Student: What are the two sequences?

Tutor: The target is a Bacteroidota protein containing a CRP-type cAMP-binding domain, possibly just one domain of the whole protein: MSAFRNFIESYVRLPDEEWKVIADVLTPVEYKRNEIILQAGEVCRFFGFLEKGLLRYFVEHDGSEVTKFFTVAPYCFTSAYSFRNQVPATESIQALEHSVVYTISLKNADLLLELKHWAVFTRKFTQEVQYQTEQLMMEAKTTPATERYKLLMENYPGIIQRIPLKHLSGFLGIAPQSLSRIRKNYIRDLRK

The starting binder is a nanobody: QVKLEESGGGSVQAGGSLRLSCAASGHTRSFNYGGWFRQVPGKEREGVARIRILDGSTWYADSVRDRFTISQDNAKNTVYLQMNSLKLEDTAIYYCTLSEGLNAGVIGLDIVWGQGTQVTVSS

This is the structural model for those sequences.
């Protein structure tokens, strides 16, 4: 719970009175490894804070799963279009390990928008997510899978090892066998 | 490619001060954040301070709030960490970063790490 306050405060200093209101509307939820948090086709009824764990967002395409991106704690998550508009989600969200989450209902999220500093937080966070999503899309279009794997290993030490190979290959847009070969070559090139 | 060069580390007695500098060079993508992490051997890196480059807003870990100050000089592409009232528990390797996002969160964003500089606080 205090991890969420610290996360908000990375965007805006939060008065104690606002934190008390926010804390009162949090609902704790735990998910087991591989548990589906949101199934595509369901309406997303939560805004979530991931206190512990690792998640992926994915879609199914032609009988295969395509991972859109991964989220590692501490971070907020939701299926934004589904949550905002209360329509069926086009994506699924899955816990990849035991995860500790706090959720806020749509009703309570709307009430929290009346809080000055909460509103500043949500604006800054949403703008940042939009920018980050654009950067991930640019990397996917401009950078070969071999190079993207190298960058992940260099920039996220310890975290990439927590992701199953099949989901990492889905994120890179390649077959698991291709990723296995890239990984072997990467390890070999480190020894040179 | 962007390179980060840290300087200003060293040994100091408890209660003393150090100023870390991080100079960025090379081909730059637009990065949203400059920051400092630290790592005690055998433990995971932890965030110490962050500055949002566009608007200068800052964040500090609770353990360093009011003792450390992050700042930037955009003309020199340099981020600074002023460390005052140093304590034994501040002993660590300090890493500067430039990144497109916060420390954790969305995986796959561009992050550049410095080589690290040792800070040692003695009694």
């Amino acid at each position: 719970m205090s991890a969420f306050r610290n996360f908000i405060e990375s965007y805006v200093r939060l008065p104690d009175e606002e934190w008390k209101v926010i804390a009162d509307v949090l609902t704790p939820v735990e998910y087991k490894r591989n548990e589906i948090i949101l199934q595509a086709g369901e309406v997303c009824r939560f805004f979530g804070f991931l206190e512990k764990g690792l998640l992926r967002y994915f879609v199914e395409h032609d009988g295969s799963e395509v991972t859109k991106f991964f989220t590692v704690a501490p971070y907020c998550f939701t299926s934004a279009y589904s949550f905002r508009n209360q329509v069926p989600a086009t994506e699924s969200i899955q816990a990849l390990e035991h995860s500790v989450v706090y959720t806020i209902s749509l009703k309570n999220a709307d009430l929290l928008l009346e809080l000055k500093h909460w509103a500043v937080f949500t604006r800054k966070f949403t703008q940042e997510v939009q920018y980050q999503t654009e950067q991930l899309m640019m990397e996917a279009k401009t950078t070969p899978a071999t190079e993207r794997y190298k960058l992940l290993m260099e920039n996220y030490p310890g975290i990439i090892q927590r992701i199953p190979l099949k989901h990492l290959s889905g994120f890179l847009g390649i077959a698991p066998q291709s990723l296995s070969r890239i990984r072997k070559n990467y390890i070999r090139d480190l020894r040179k | 490619q962007v390179k980060l060069e840290e300087s200003g580390g060293g040994s100091v007695q408890a209660g003393g001060s150090l100023r870390l500098s991080c100079a960025a060079s090379g081909h730059t993508r637009s990065f949203n954040y400059g920051g400092w992490f630290r790592q005690v051997p055998g433990k995971e890196r932890e965030g110490v301070a962050r500055i949002r480059i566009l608007d200068g807003s800052t964040w500090y870990a609770d353990s360093v709030r009011d003792r450390f100050t992050i700042s930037q000089d955009n003309a020199k592409n340099t981020v600074y960490l002023q460390m005052n009232s140093l304590k034994l528990e501040d002993t660590a390797i300090y890493y500067c970063t430039l990144s497109e996002g916060l420390n954790a969160g969305v995986i796959g964003l561009d992050i550049v790490w410095g080589q690290g500089t040792q800070v040692t606080v003695s009694s």

Numbering is sequential along each chain, rather than by an antibody scheme. All structures and outcomes here come from prediction, and no affinity has been measured.

Student: Where does the nanobody sit?

Tutor: Its CDR3 meets a target strand at Phe70 and Val72, a loop containing Tyr156, and helix residues including Phe7, Gln132 and Leu136. CDR1 lies by the target's Glu128 and Tyr131, and CDR2 reaches the target's Ser10.

Student: What does G108L do in CDR3?

Tutor: It scores far below the starting design, which we keep. The binder's Gly108 makes a backbone hydrogen bond to the target's Tyr156, whereas the leucine design has no reliable docked position. Glycine takes little room and allows unusual backbone angles, and either property could matter here.

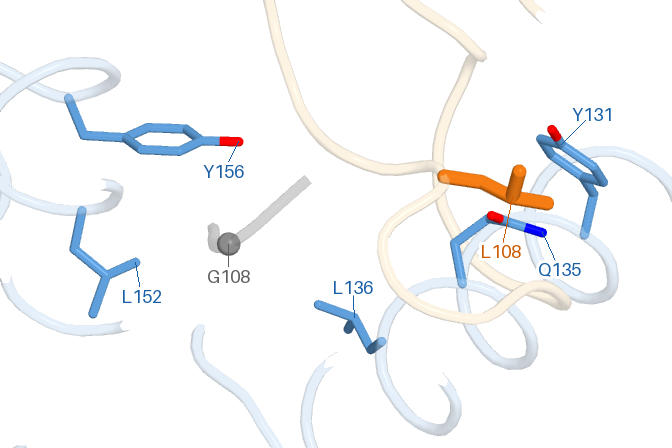
G108L laid onto the earlier design's pose, with the old side chain gray, the new one orange, and target residues including Leu136, Leu152 and Tyr156 blue. Each close-up shows one of several predicted models, with close polar atoms joined by dashes; the discussion ignores those that don't recur across predictions.

Student: And D110R, in the same loop?

Tutor: Predicted binding is stronger, making this the best design so far. Asp110 only grazes the target's Asn155, but arginine forms a salt bridge with the target's Glu139. A long, positive side chain probably suits that acidic neighbor better than a short, negative one. The binder's Val106 also trades contact with the target's Leu136 for a backbone hydrogen bond to Tyr156, and framework Trp113 meets the target's Pro157.

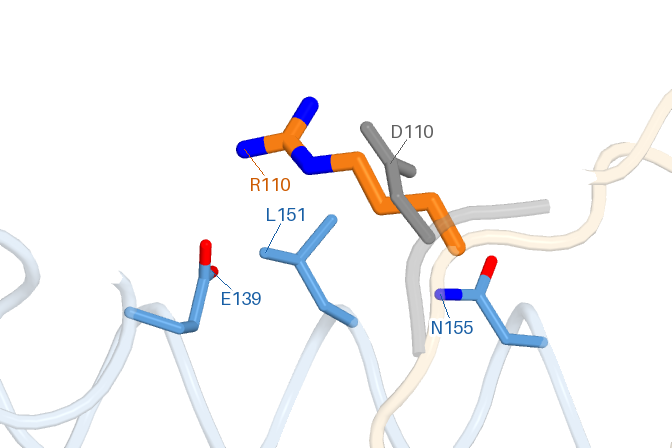
D110R beside the target's Glu139, Leu151 and Asn155.

Student: What about N32G in CDR1 together with I111D in CDR3?

Tutor: The pair ranks worse than the D110R design and is dropped. Glycine gives up Asn32's faint contact with the target's Tyr131. Ile111 rests against the target's Asn155 and Tyr156, while aspartate makes just a backbone hydrogen bond to Asn155. The binder's Trp113 also loses its hold on Asn155, and Ile107 its contact with the target's Val72. Lost nonpolar packing is a plausible cause, but the two substitutions cannot be separated.

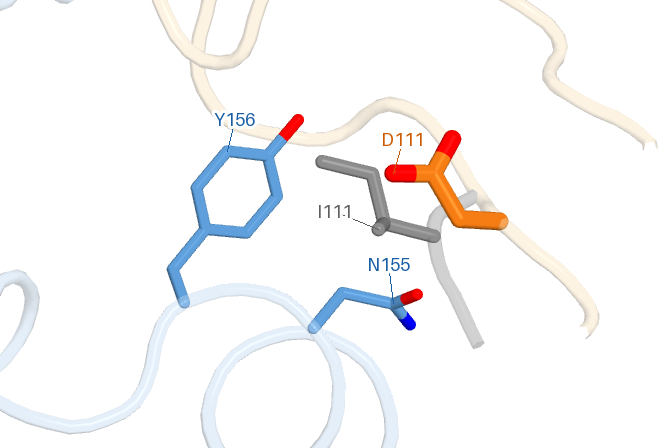
I111D with the target's Asn155 and Tyr156.

Student: How does G105V in CDR3 fare?

Tutor: It scores below the best design so far, so glycine stays. Valine preserves Gly105's backbone hydrogen bond with the target's Val72 and adds packing against Val72 and Tyr75. The binder's Arg52 even gains a salt bridge to the target's Glu128. These contacts do not explain the decline, though a branched side chain might strain the loop.

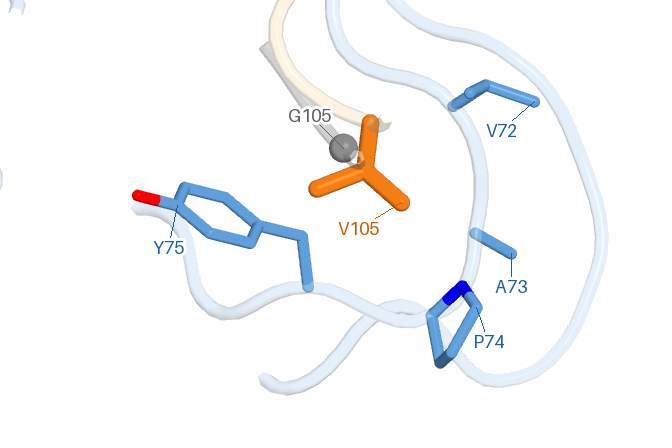
G105V near the target's Val72, Pro74 and Tyr75.

Student: What happens with I107A?

Tutor: It is computed to be highly unfavorable and is discarded. Ile107, in CDR3, pairs its backbone with that of the target's Phe70 and nestles among Phe70, Val72, Tyr156 and Ile159. With alanine, the complex cannot be placed with confidence. Alanine can still make backbone bonds, so the likely problem is that its methyl group leaves this hydrophobic patch uncovered.

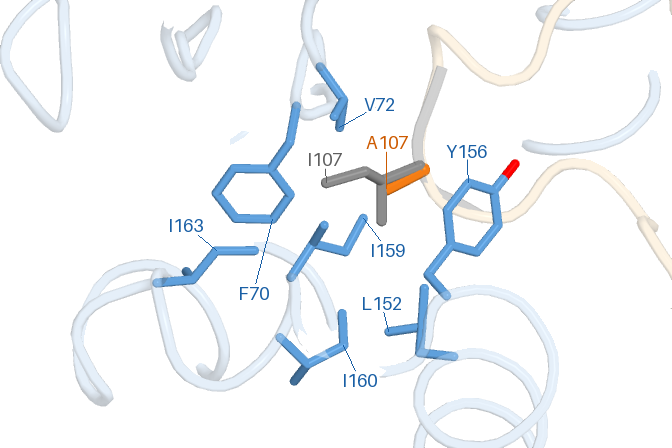
I107A among target residues including Phe70, Val72, Tyr156 and Ile159.

Student: What does G108L do now that Arg110 is present?

Tutor: It ranks far worse than the best design so far and is again rejected. Gly108's backbone bond to the target's Tyr156 gives way to an uncertain pose. The salt bridge available at binder position 110 evidently does not compensate.

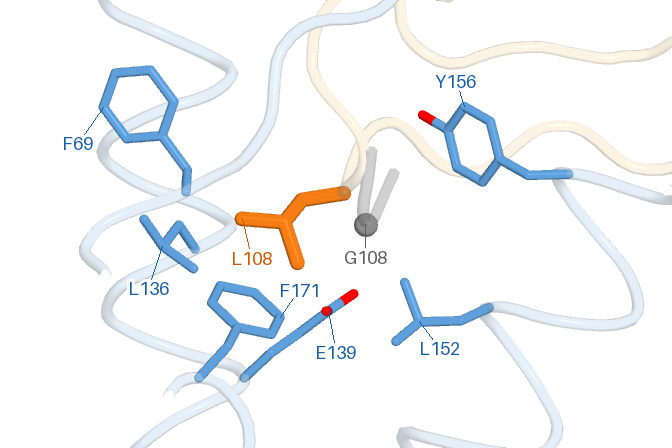
G108L with target residues including Leu136, Leu152, Tyr156 and Phe171.

Student: And I111L?

Tutor: Predicted binding is weaker, so isoleucine remains. Leucine lies against the target's Asn155 and Tyr156 just as isoleucine does, and adds a backbone hydrogen bond to Asn155. However, the binder's Trp113 loses contact with the target's Pro157. The different branching may disturb that neighbor, so side-chain shape seems to matter here.

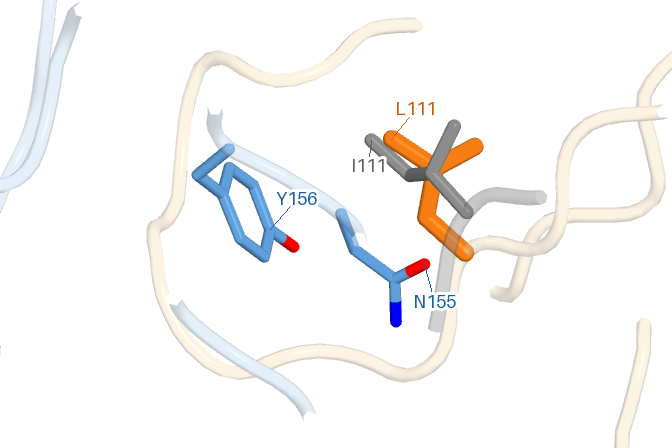
I111L next to the target's Asn155 and Tyr156.

Student: What about N103H in CDR3?

Tutor: This scores above the D110R design and is carried forward. Asn103 contacts the target's Phe7 and Tyr75 and hydrogen-bonds to Tyr11. Histidine sits against all three aromatic residues and hydrogen-bonds to the target's Ser10 instead. Its flat, polar ring plausibly serves both roles well. The binder's Arg110 also gains contact with the target's Leu151.

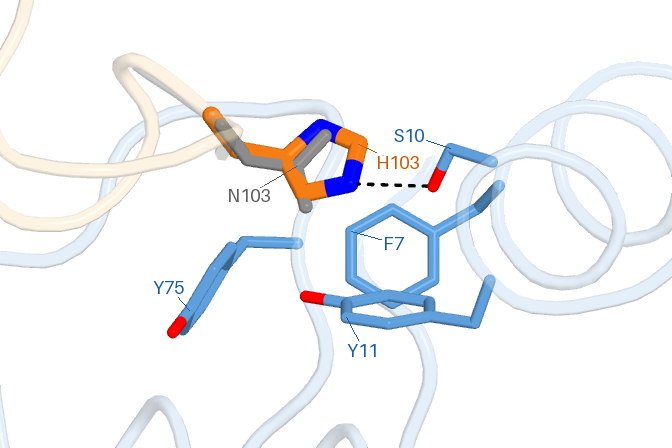
N103H among the target's Phe7, Ser10, Tyr11 and Tyr75.

Student: How does G108T compare?

Tutor: It scores far below the best design so far, and Gly108 is retained. Threonine keeps the backbone bond to the target's Tyr156 and adds contact with Leu136. Yet the binder's Ile107, Leu109 and Arg110 lose their packing with the target's Ile159, Leu136 and Leu151, respectively. Together with the leucine results, this suggests that a side chain here keeps the surrounding loop from seating properly.

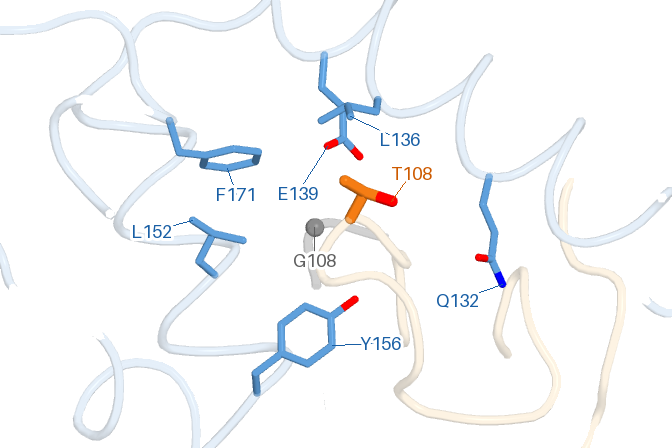
G108T with target residues including Leu136, Leu152 and Tyr156.

Student: What do L102K and A104Y do together in CDR3?

Tutor: The combination is computed to be unfavorable, and neither is kept. Leu102 contacts the target's Ser10 and Tyr11 and makes a backbone bond to Glu128. Lysine retains contact with Tyr11, hydrogen-bonds to it and forms a salt bridge with Glu128. Ala104 skims the target's Val72 and Tyr156, whereas tyrosine leans on Pro74. Between them, the binder's His103 loses its contacts with the target's Phe7, Ser10 and Tyr11. That may outweigh the gains, though either substitution could be responsible.

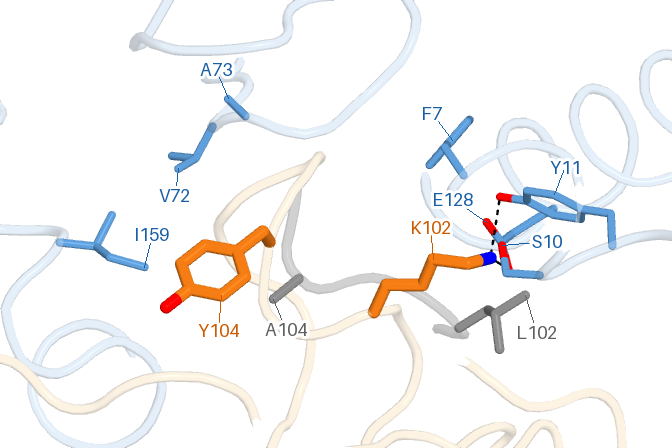
L102K and A104Y with target residues including Ser10, Tyr11, Val72 and Glu128.

Student: And S30R in CDR1 with A104F?

Tutor: This design ranks better, so both join Arg110 and His103. Ser30 has little contact with the target's Tyr131, while arginine reaches the target's Glu139 for another salt bridge. Phe104, like alanine, only brushes the target's Val72 and Tyr156, and the binder's Ile111 gains contact with the target's Asn155. The charge pairing is the more obvious explanation, but neither substitution is tested alone.

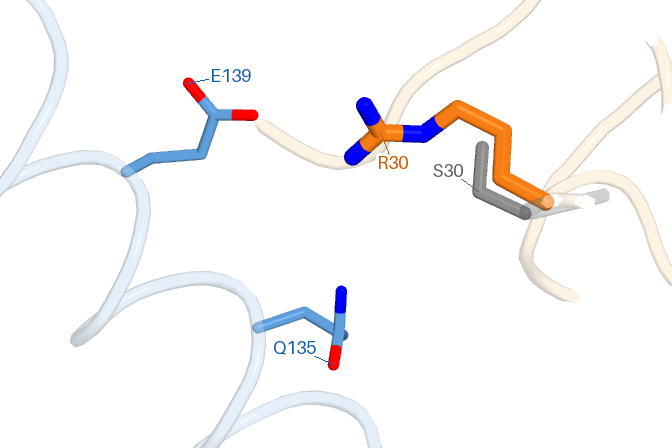
S30R beside the target's Gln135 and Glu139.

Student: What does Y33F do in CDR1?

Tutor: The score is about level with the best design so far, and tyrosine stays. In that design Tyr33 makes only marginal contact with the target's Glu128, while phenylalanine rests against it. The hydroxyl appears to contribute little in this setting.

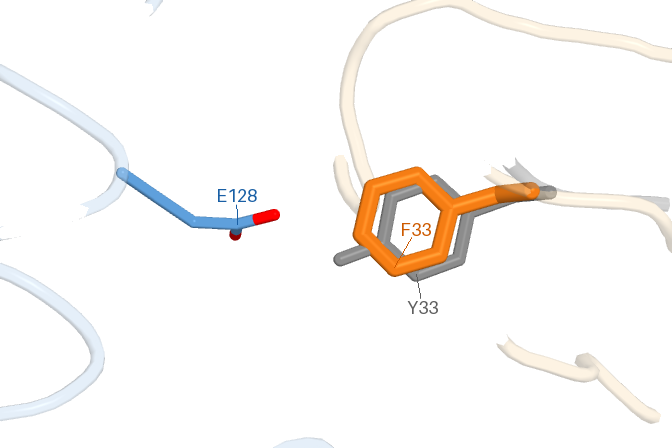
Y33F with the target's Glu128.

Student: What about L109D in CDR3?

Tutor: Predicted binding is much weaker, so leucine is kept. Leu109 fits against the target's Gln132 and Leu136, with a backbone bond to Tyr156. With aspartate, the binder shifts position, leaving that residue only glancing contacts with the target's Val72, Pro74 and Tyr75. The binder's Arg110 also leaves the target's Leu151. Burying a charge where leucine sits is probably too costly.

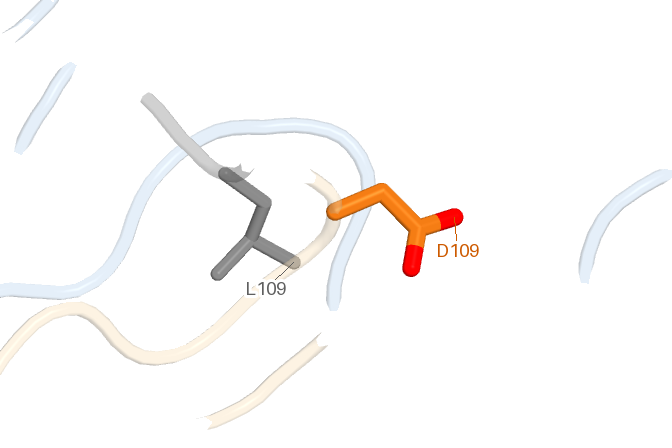
L109D with the old binder laid onto the new pose, and no target residue close enough to be drawn.

Student: And F104W?

Tutor: It ranks worse than the best design so far, which keeps Phe104. Tryptophan presses against the target's Tyr156 and Ile159, where phenylalanine hardly engages the target. The extra contact does not account for the result. Perhaps the larger ring crowds a patch that the binder's Ile107 already occupies.

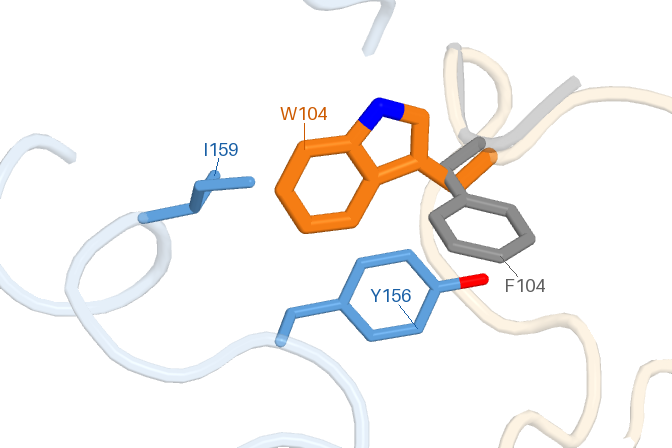
F104W near the target's Tyr156 and Ile159.

Student: How do N32R in CDR1 and G101S in CDR3 fare?

Tutor: Together they are computed to be favorable, and both are kept. Arg32 lies against the target's Tyr131, which asparagine scarcely reaches. Ser101 contacts the target's Gln132, whereas glycine only skirts Glu128 and Gln132. The binder's Tyr33 also settles against the target's Glu128. Fuller coverage of this helix probably helps, though the credit cannot be divided.

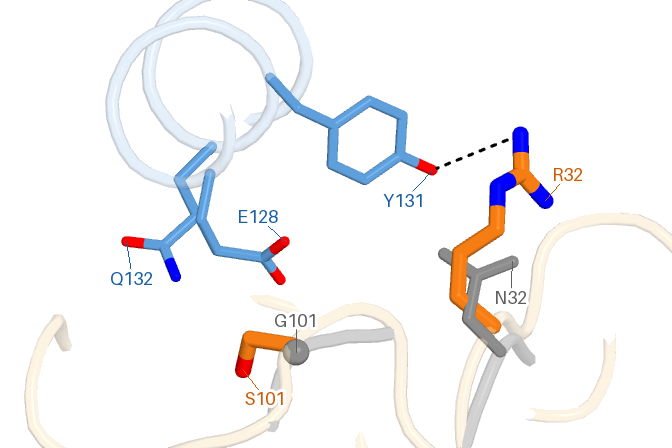
N32R and G101S with the target's Glu128, Tyr131 and Gln132.

Student: Which design is best overall?

Tutor: That one, carrying S30R, N32R, G101S, N103H, A104F and D110R. It ranks far better than the start and has a confidently predicted interface, although real binding remains unknown.

Its sequence is: QVKLEESGGGSVQAGGSLRLSCAASGHTRRFRYGGWFRQVPGKEREGVARIRILDGSTWYADSVRDRFTISQDNAKNTVYLQMNSLKLEDTAIYYCTLSESLHFGVIGLRIVWGQGTQVTVSS

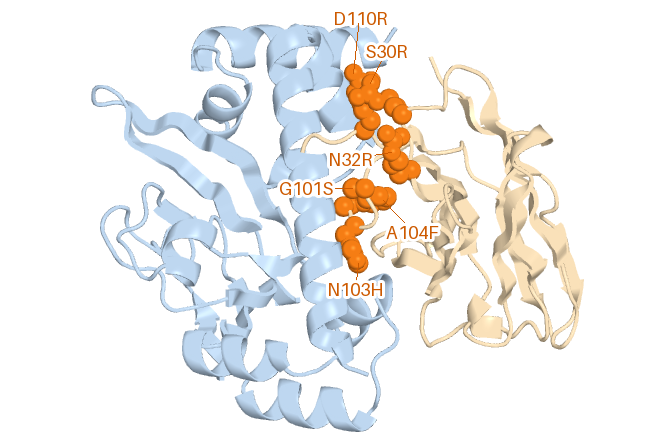
The whole final complex, with the target pale blue, the binder pale orange and side chains that differ from the start as orange spheres.

Student: So what does this target want from a binder?

Tutor: The predictions favor a closely fitted CDR3 whose backbone bonds to the target's Phe70, Val72 and Tyr156. They favor sizeable hydrophobic side chains at binder positions 107 and 109, isoleucine at 111, and glycine at 105 and especially 108.

Around that core, they favor Arg110 facing the target's Glu139 and His103 among the target's Phe7, Tyr11 and Tyr75. The binder's Arg30, Arg32, Ser101 and Phe104 have support only as members of pairs, while either tyrosine or phenylalanine serves at 33.

They argue against shrinking the binder's Ile107, putting a negative charge at 109, adding a side chain at 108, or enlarging Phe104 to tryptophan. Extra contacts alone are a poor guide, since several designs gain them and still rank worse.